Side-chain changes in an antibody Fv against a PadR family regulator

The starting design was an antibody Fv modelled against a mostly helical patch of a bacterial transcriptional regulator of the PadR family. Every structure and outcome here was computed, with no binding measurements behind it.

Target sequence: MAEAISTQLKKGVLDLCVLALLDQGDNYAYEIAGALAQAVDMGEGTIYPLMRRLQQDGYVSTYLQESPSGPPRKYYRITPAGQASLSQQKQEWRQFSGAVSRLLGGNDEQV

Starting design: VH: QVQLVQSGAEVKKPGASVKVSCKAFGYTFTLSYMHWVRQAPGQGLEWVGWIFPSIGKTNYAQKFQGRVTMTRDTSISTAYMELSRLRSDDTAVYYCARQEYFDDSLDIWGQGTMVTVSS VL: DIQMTQSPSSVSASVGDRVTIACRASESFSEYLNWYQQRPGKAPQLLIYAASKLQSGVPSRFSGSGSGTDFTLTINSLQPEDFATYYCQQRYGSTYTFGGGTKLEIK

Folding the sequences together gives this model.
């Protein structure tokens, strides 16, 4: 069996990051992509399919907000289901990163 | 070593503006929320707001909305807080603090910047 | 508005005493409550996160507990360096709220 936790984590890293940003405050897709661009290669071809999937899975909802300088923008909001998923993914990431840190000789805190 | 280093004390007249800086060392500045928290002499901690440095997105406490502006310069890993139309009750120590992402704690604090507003 | 109420507002105690400080949120919204210690003339320092977990370097005489709206910080066997002001804090939506603080003074 392949490393299911590692594969699962890589598959969901962008989901984790997007949900975490939305948990801190509602946002629109282009701004989310910009926020993550320095950490990951995030662009329109990645962000919009991801947001569609999160919405289809019930983790985010949407609304339109008036824009003073252009057409209304589509904002995303994390749902209660999204918050629960985020909480679980944060815990999994902390356990994974803690194990890696111990193997690489890092601090022995945070398990 | 992770640390936040703030600009020096300021003395201002009522009606003026002040801009406090906070330079970050030892971590990825753009990917952690930076908070500003103030403390009037003899008083408790009061949250002013946060900025997410990657994109400059901000959120301010309602009390400061319209008077505070938070910005950053990612090329020098520095956050700024500007407070306008100063009054005597804005006299306080102003702290920057880094948010730890997993638990919403403020795990690293700057040394504070005393801002005194007096006529 | 979400409010954090700390009690007592101040307490006098002796070295070696056990002290308990309470923090009450007006609503139950976040499972994460954090505690900070501020020594006179110094910046606050994170003491306890996620209600009960000690920050790195914090002595084991400190403990936190609670859930929902009611949280406590306990200091067993007070030491001279523990005389400080203690603050609780939570996030509510996109905003952050601190308790009013509890000043721990030497008797």
């Amino acid at each position: 069996m392949a490393e299911a936790i590692s594969t699962q984590l890589k598959k969901g890293v962008l989901d984790l990051c997007v949900l975490a940003l939305l948990d801190q405050g509602d946002n629109y897709a282009y701004e989310i992509a910009g926020a993550l661009a320095q950490a990951v290669d995030m662009g329109e071809g990645t962000i919009y399919p991801l947001m569609r999937r999160l919405q289809q899975d019930g983790y985010v909802s949407t609304y339109l907000q008036e824009s003073p300088s252009g057409p209304p923008r589509k904002y995303y909001r994390i749902t209660p289901a999204g918050q629960a998923s985020l909480s679980q993914q944060k815990q999994e990431w902390r356990q994974f990163s803690g194990a890696v840190s111990r193997l690489l000789g890092g601090n022995d805190e945070q398990v | 070593q992770v640390q936040l280093v703030q600009s020096g004390a300021e003395v201002k007249k009522p009606g003026a503006s002040v801009k406090v800086s906070c330079k970050a060392f030892g971590y990825t500045f753009t990917l952690s929320y930076m908070h500003w928290v103030r403390q009037a002499p003899g008083q408790g901690l009061e949250w002013v707001g946060w900025i997410f440095p990657s994109i400059g997105k901000t959120n301010y406490a309602q009390k400061f909305q319209g008077r505070v502006t938070m910005t950053r310069d990612t090329s020098i890993s520095t956050a700024y807080m500007e407070l306008s139309r100063l009054r005597s009750d804005d006299t306080a120590v102003y702290y920057c603090a880094r948010q730890e992402y997993f638990d919403d704690s403020l795990d690293i604090w700057g040394q504070g910047t005393m801002v005194t507003v007096s006529s | 508005d979400i409010q954090m109420t700390q009690s007592p507002s101040s307490v006098s105690a002796s070295v070696g005493d056990r002290v308990t400080i309470a923090c009450r949120a007006s609503e139950s919204f976040s499972e994460y409550l954090n505690w900070y210690q501020q020594r006179p003339g110094k910046a606050p320092q994170l003491l306890i996160y996620a209600a009960s977990k000690l920050q790195s370097g914090v002595p084991s005489r400190f403990s936190g507990s609670g859930s929902g709206t009611d949280f406590t910080l306990t200091i067993n066997s007070l030491q001279p360096e523990d005389f400080a002001t203690y603050y609780c804090q939570q996030r509510y939506g996109s905003t952050y709220t601190f308790g009013g603080g509890t000043k721990l003074e030497i008797k």

HC and LC mark the binder's heavy and light chains, each numbered sequentially rather than by an antibody scheme.

In the starting model, HC Y33, W50 and Q99 and LC S94 gathered around target Q24, while LC R91 formed a salt bridge with target D23. HC F52, S54 and I55 lay along the helix carrying target A35. In the third HC loop, Y101 rested on target A20, F102 lay against target K90, W93 and R94, and E100 and D103 paired with target R94.

1. The first variant combined HC W to L at position 50 with LC S to N at position 94. The tryptophan had rested against target Q24, and the serine had hydrogen-bonded to that residue's backbone. My read on the pair was a large predicted loss in affinity. The model could not place the binder reliably, leaving no new contacts to inspect. Losing the broad ring beside target Q24 was a plausible cause, but the two changes were not separated.

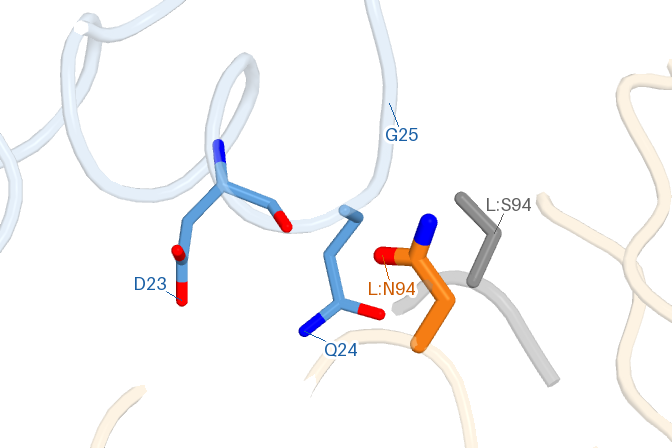
LC S to N at position 94, with the old side chain in gray, the new one in orange, and target D23, Q24 and G25 in blue. Throughout, dashed lines are the polar contacts of just the one model drawn; the text goes by what most predictions agree on, which may be fewer bonds.

2. Next came HC S to F at position 54 with HC F to I at position 102. The serine had hydrogen-bonded to the backbone of target G34 and A35, and the phenylalanine had covered target K90, W93 and R94. The predicted outcome for engagement of the target was a loss. No dependable pose emerged. Crowding at HC 54, loss of the ring at HC 102, or both could have been responsible.

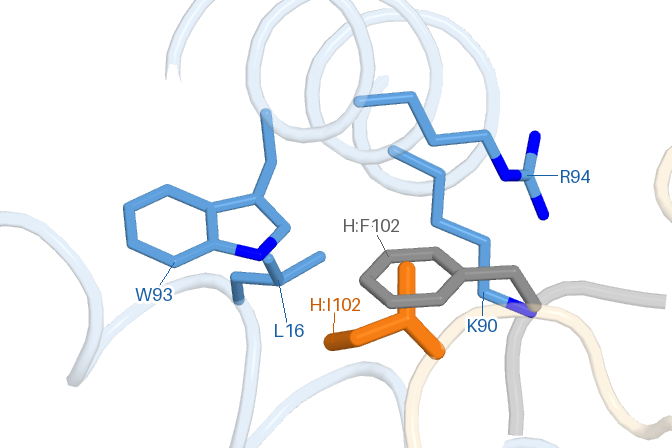
HC F to I at position 102, with target L16, K90, W93 and R94.

3. This variant changed HC Y to R at position 33 and HC F to L at position 52. The tyrosine had leaned on target Q24, and the phenylalanine on target L21 and A35. The binder with both changes was predicted to underperform the starting design by a wide margin. Its placement was uncertain. Giving up aromatic surface while adding a charge may have spoiled the fit, though neither change could be blamed alone.

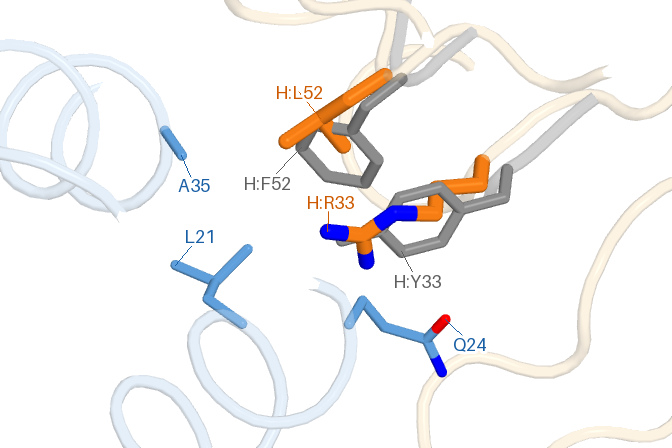
HC Y to R at position 33 and F to L at position 52, near target L21, Q24 and A35.

4. HC Y to L at position 101 replaced a ring that had touched target A20. The prediction placed this variant above the starting design, and the change was carried forward. The leucine reached target C17, A20 and L21, suggesting that a compact aliphatic side chain suited this nonpolar patch better than a long ring with a polar tip. Hydrogen bonds also appeared from the HC F102 backbone to target R94 and from LC R91 to target Q24, while LC S94 lost its bond to the target backbone.

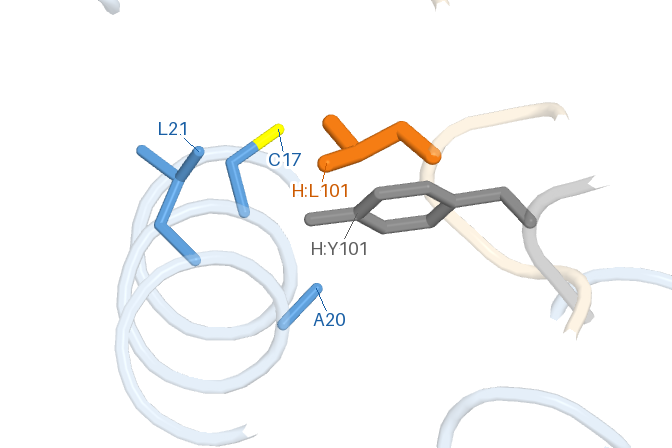
HC Y to L at position 101, beside target C17, A20 and L21.

5. HC S to Y at position 54 altered a residue that sat against target A35. I read the prediction as a probable loss in affinity relative to the best design so far. The tyrosine still touched target A35, but HC F52 and I55 no longer did, and HC L101 came away from target A20. The large ring seemed to hold its neighbours off the surface.

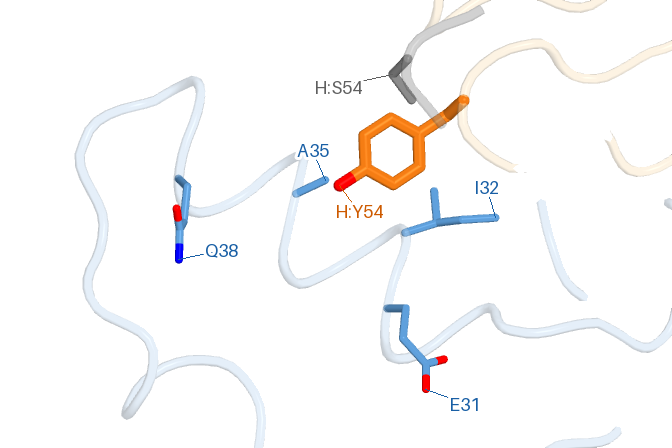
HC S to Y at position 54, with target E31, I32, A35 and Q38.

6. HC I to T at position 55 came with HC K to N at position 57. The isoleucine had spanned target E31, G34 and A35, and the lysine had formed a salt bridge with target E31. For target engagement, the computed result was a large loss. The threonine kept only target E31, and the asparagine merely grazed target N27 and E31. HC F52 also lost target A35, and HC F102 lost target W93. Reduced nonpolar coverage and the missing charge pair could both have contributed.

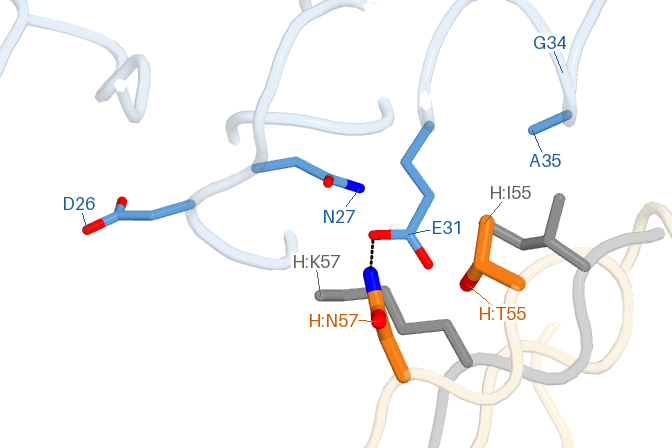
HC I to T at position 55 and K to N at position 57, with target D26, N27, E31, G34 and A35.

7. Another pairing was HC Y to V at position 33 with LC G to N at position 93. The tyrosine had lain against target Q24, whereas the glycine had only brushed target D23. This binder was predicted to fall far short of the best design so far. The model gave no trustworthy arrangement. Valine probably lacked the ring's reach, although replacing a flexible glycine might have carried its own cost.

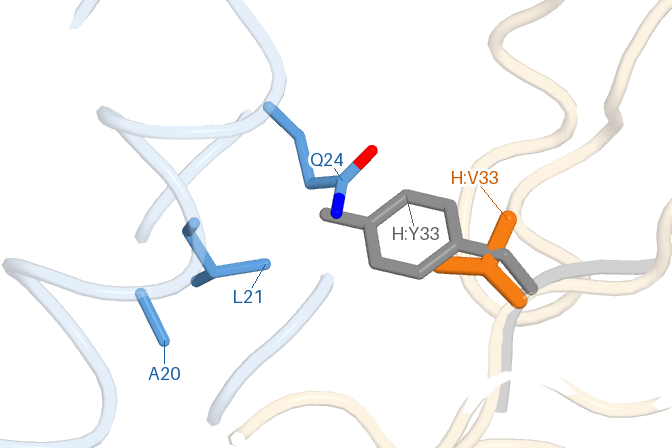
HC Y to V at position 33, near target A20, L21 and Q24.

8. HC Y to L at position 33 changed that same neighbour of target Q24 on its own. The calculation put it far below the best design so far. Again there was no reliable pose, but here the loss belonged to a single change. Hydrophobicity alone was apparently insufficient. A need for tyrosine's flat ring, its hydroxyl or both would also fit the arginine and valine variants.

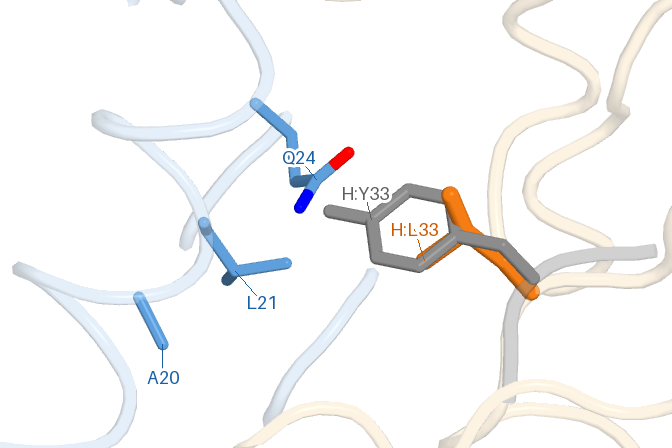
HC Y to L at position 33, with target A20, L21 and Q24.

9. HC Q to L at position 99 replaced a hydrogen-bond partner of target Q24. My read on this prediction was a probable gain in affinity, and the change was kept alongside HC L101. The new leucine hardly met target Q24, but its surroundings rearranged. HC Y33 gained target L21, HC K57 gained target N27, and HC L101 traded target L21 for Q24, while HC F102 left target L16 and C17. The leucine's own contacts did not explain the gain, which may have come from how the loop settled.

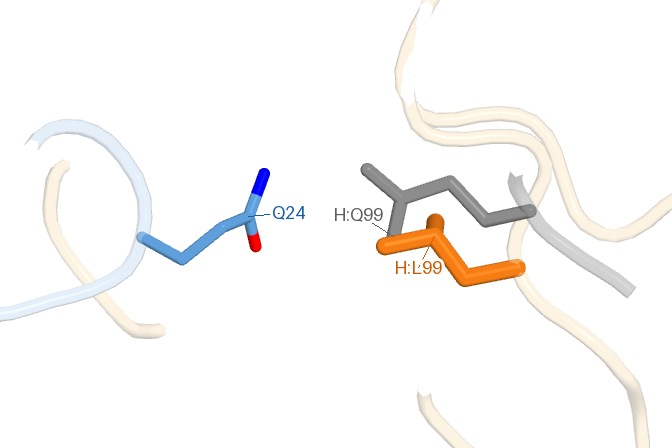
HC Q to L at position 99, beside target Q24.

10. HC T to N at position 30 exchanged a residue that had hydrogen-bonded to target Q38. The modelled outcome for engagement was essentially no change, so the threonine stayed. Asparagine bonded to the same partner, suggesting that either small polar side chain could do the job.

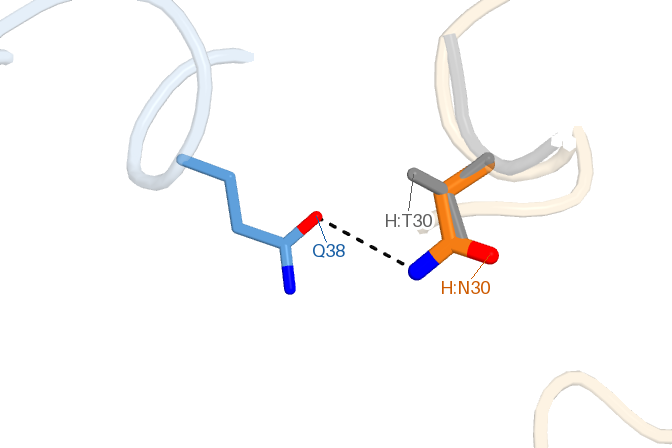
HC T to N at position 30, beside target Q38.

11. HC F to D at position 102 replaced a residue that had lain against target K90 and R94, with its backbone hydrogen-bonded to that lysine. The binder with aspartate was predicted to badly underperform the best design so far. It could not be positioned with confidence. An acid might look like a natural partner for lysine and arginine, but their long hydrocarbon stems can also support a ring. That nonpolar contact probably mattered more here, consistent with the earlier isoleucine variant.

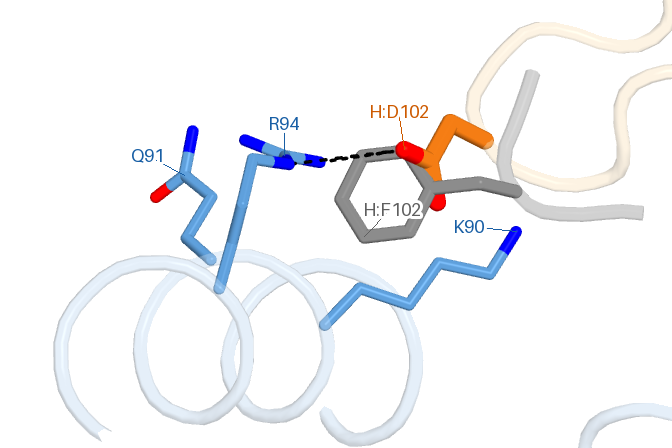
HC F to D at position 102, with target K90, Q91 and R94.

12. LC S to G at position 94 changed a serine that was once more hydrogen-bonded to the backbone of target Q24. The prediction placed it level with the best design so far, and the change was not adopted at this step. Glycine only skimmed target Q24, while LC R91 gained contact with it. Either the serine's bond was worth little or the arginine compensated.

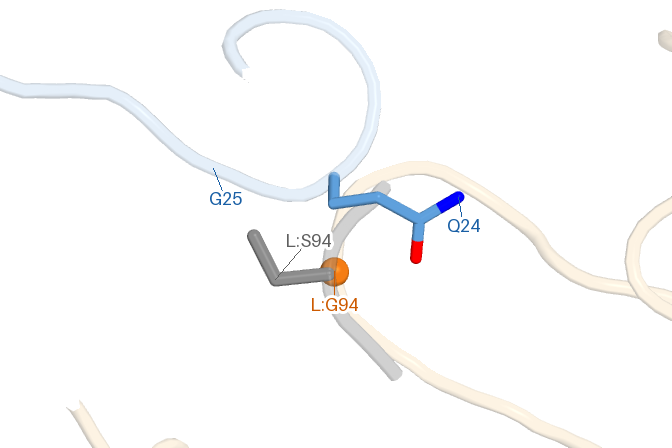
LC S to G at position 94, near target Q24 and G25.

13. HC S to I at position 54 was paired with HC L to S at position 99. The serine had bonded to the backbone of target A35, and the leucine had made slight contact with target Q24. I took the computed result as a probable loss in affinity. HC I54 rested on target A35, HC S99 found no stable partner, and the binder shifted. HC I55 moved from target E31 to I32 and HC L101 gained target C17 and L21, but HC T30 lost its bond to target Q38 and HC F52 left target A35. Either change could have driven the shift.

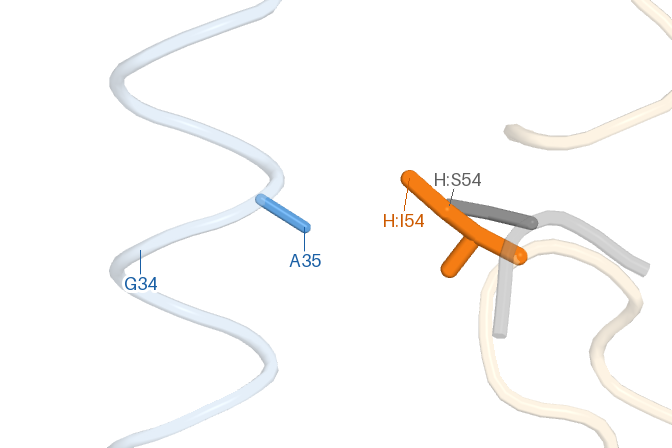
HC S to I at position 54, with target G34 and A35.

14. This variant combined HC L to F at position 101 with LC E to N at position 31. The leucine had touched target A20 and Q24, and the glutamate had just reached target S87. The expected effect on engagement was a loss. The phenylalanine met target A20 and L21 and made a backbone hydrogen bond to target K90, while the asparagine had no lasting contact. HC F102 gained target W93, and HC D103 formed a salt bridge with target R94. These contacts did not explain the loss, and neither change was tested alone.

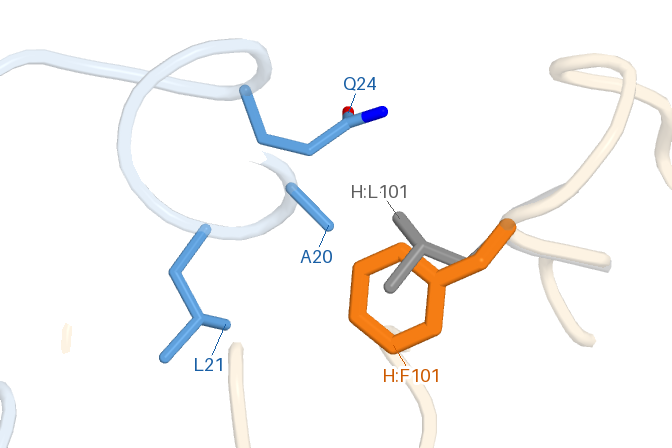
HC L to F at position 101, near target A20, L21 and Q24.

15. HC S to V at position 54 came with LC S to G at position 94. The serines had hydrogen-bonded to the backbones of target A35 and Q24, respectively. This binder was predicted to outbind the best design so far, and both changes were carried forward. Valine nestled against target A35 and Q38, while glycine stayed at the fringe of target Q24. LC E31 gained a hydrogen bond to target S87, and HC T30 lost its bond to target Q38. Because the glycine alone had been neutral on the same background, the valine probably supplied the gain, perhaps by adding nonpolar contact without much bulk.

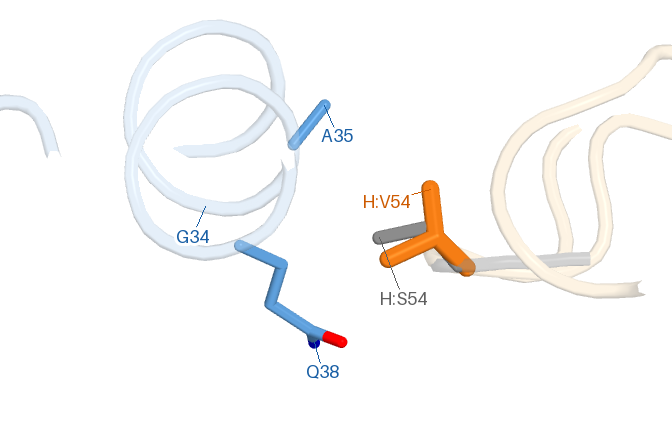
HC S to V at position 54, with target G34, A35 and Q38.

16. LC G to E at position 94 added a side chain where glycine had lightly touched target Q24. The calculation ranked it below the best design so far, so glycine stayed. The glutamate contacted target G25 and hydrogen-bonded to the backbone of target D26, but its negative charge sat close to that aspartate's. Repulsion probably outweighed the added contacts.

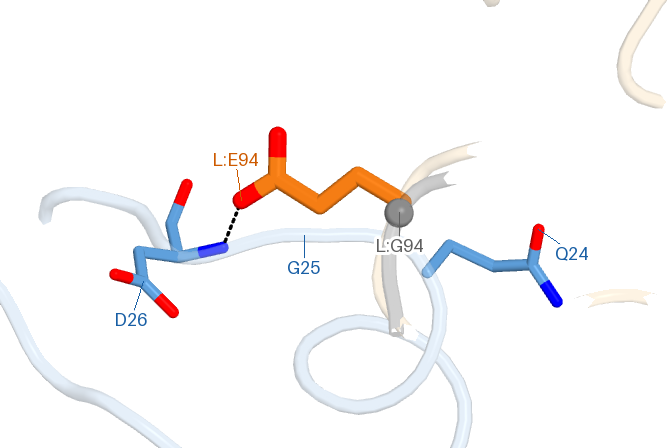
LC G to E at position 94, beside target Q24, G25 and D26.

The best design overall was variant 15, carrying HC S to V at position 54, HC Q to L at position 99, HC Y to L at position 101 and LC S to G at position 94. It was predicted to bind far better than the starting design, and its interface was modelled with confidence.

Final design: VH: QVQLVQSGAEVKKPGASVKVSCKAFGYTFTLSYMHWVRQAPGQGLEWVGWIFPVIGKTNYAQKFQGRVTMTRDTSISTAYMELSRLRSDDTAVYYCARLELFDDSLDIWGQGTMVTVSS VL: DIQMTQSPSSVSASVGDRVTIACRASESFSEYLNWYQQRPGKAPQLLIYAASKLQSGVPSRFSGSGSGTDFTLTINSLQPEDFATYYCQQRYGGTYTFGGGTKLEIK

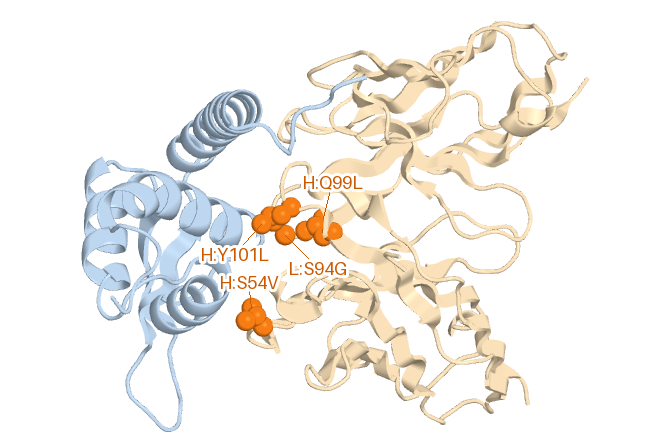
The whole final complex, with the target in pale blue, the binder in pale orange and the side chains that differ from the start as orange spheres.

As for what this target wanted from a binder, the predictions favored aromatic anchors with compact nonpolar residues around them. The clearest anchors were HC Y33, against target L21 and Q24, and HC F102, against target K90 and R94. HC W50, F52, I55 and K57 also looked worth keeping, though that evidence came from paired changes. In the final model, HC D104 and LC Y96 hydrogen-bonded to target Q24 and LC R91 paired with target D23, but none of these was varied.

Around the anchors, the predictions favored leucine at HC 99 and 101 and valine at HC 54. They accepted threonine or asparagine at HC 30 and serine or glycine at LC 94. They argued against an aliphatic replacement at HC 33, a bulky ring at HC 54, an acid at HC 102 despite its basic surroundings, and an acid at LC 94 beside target D26.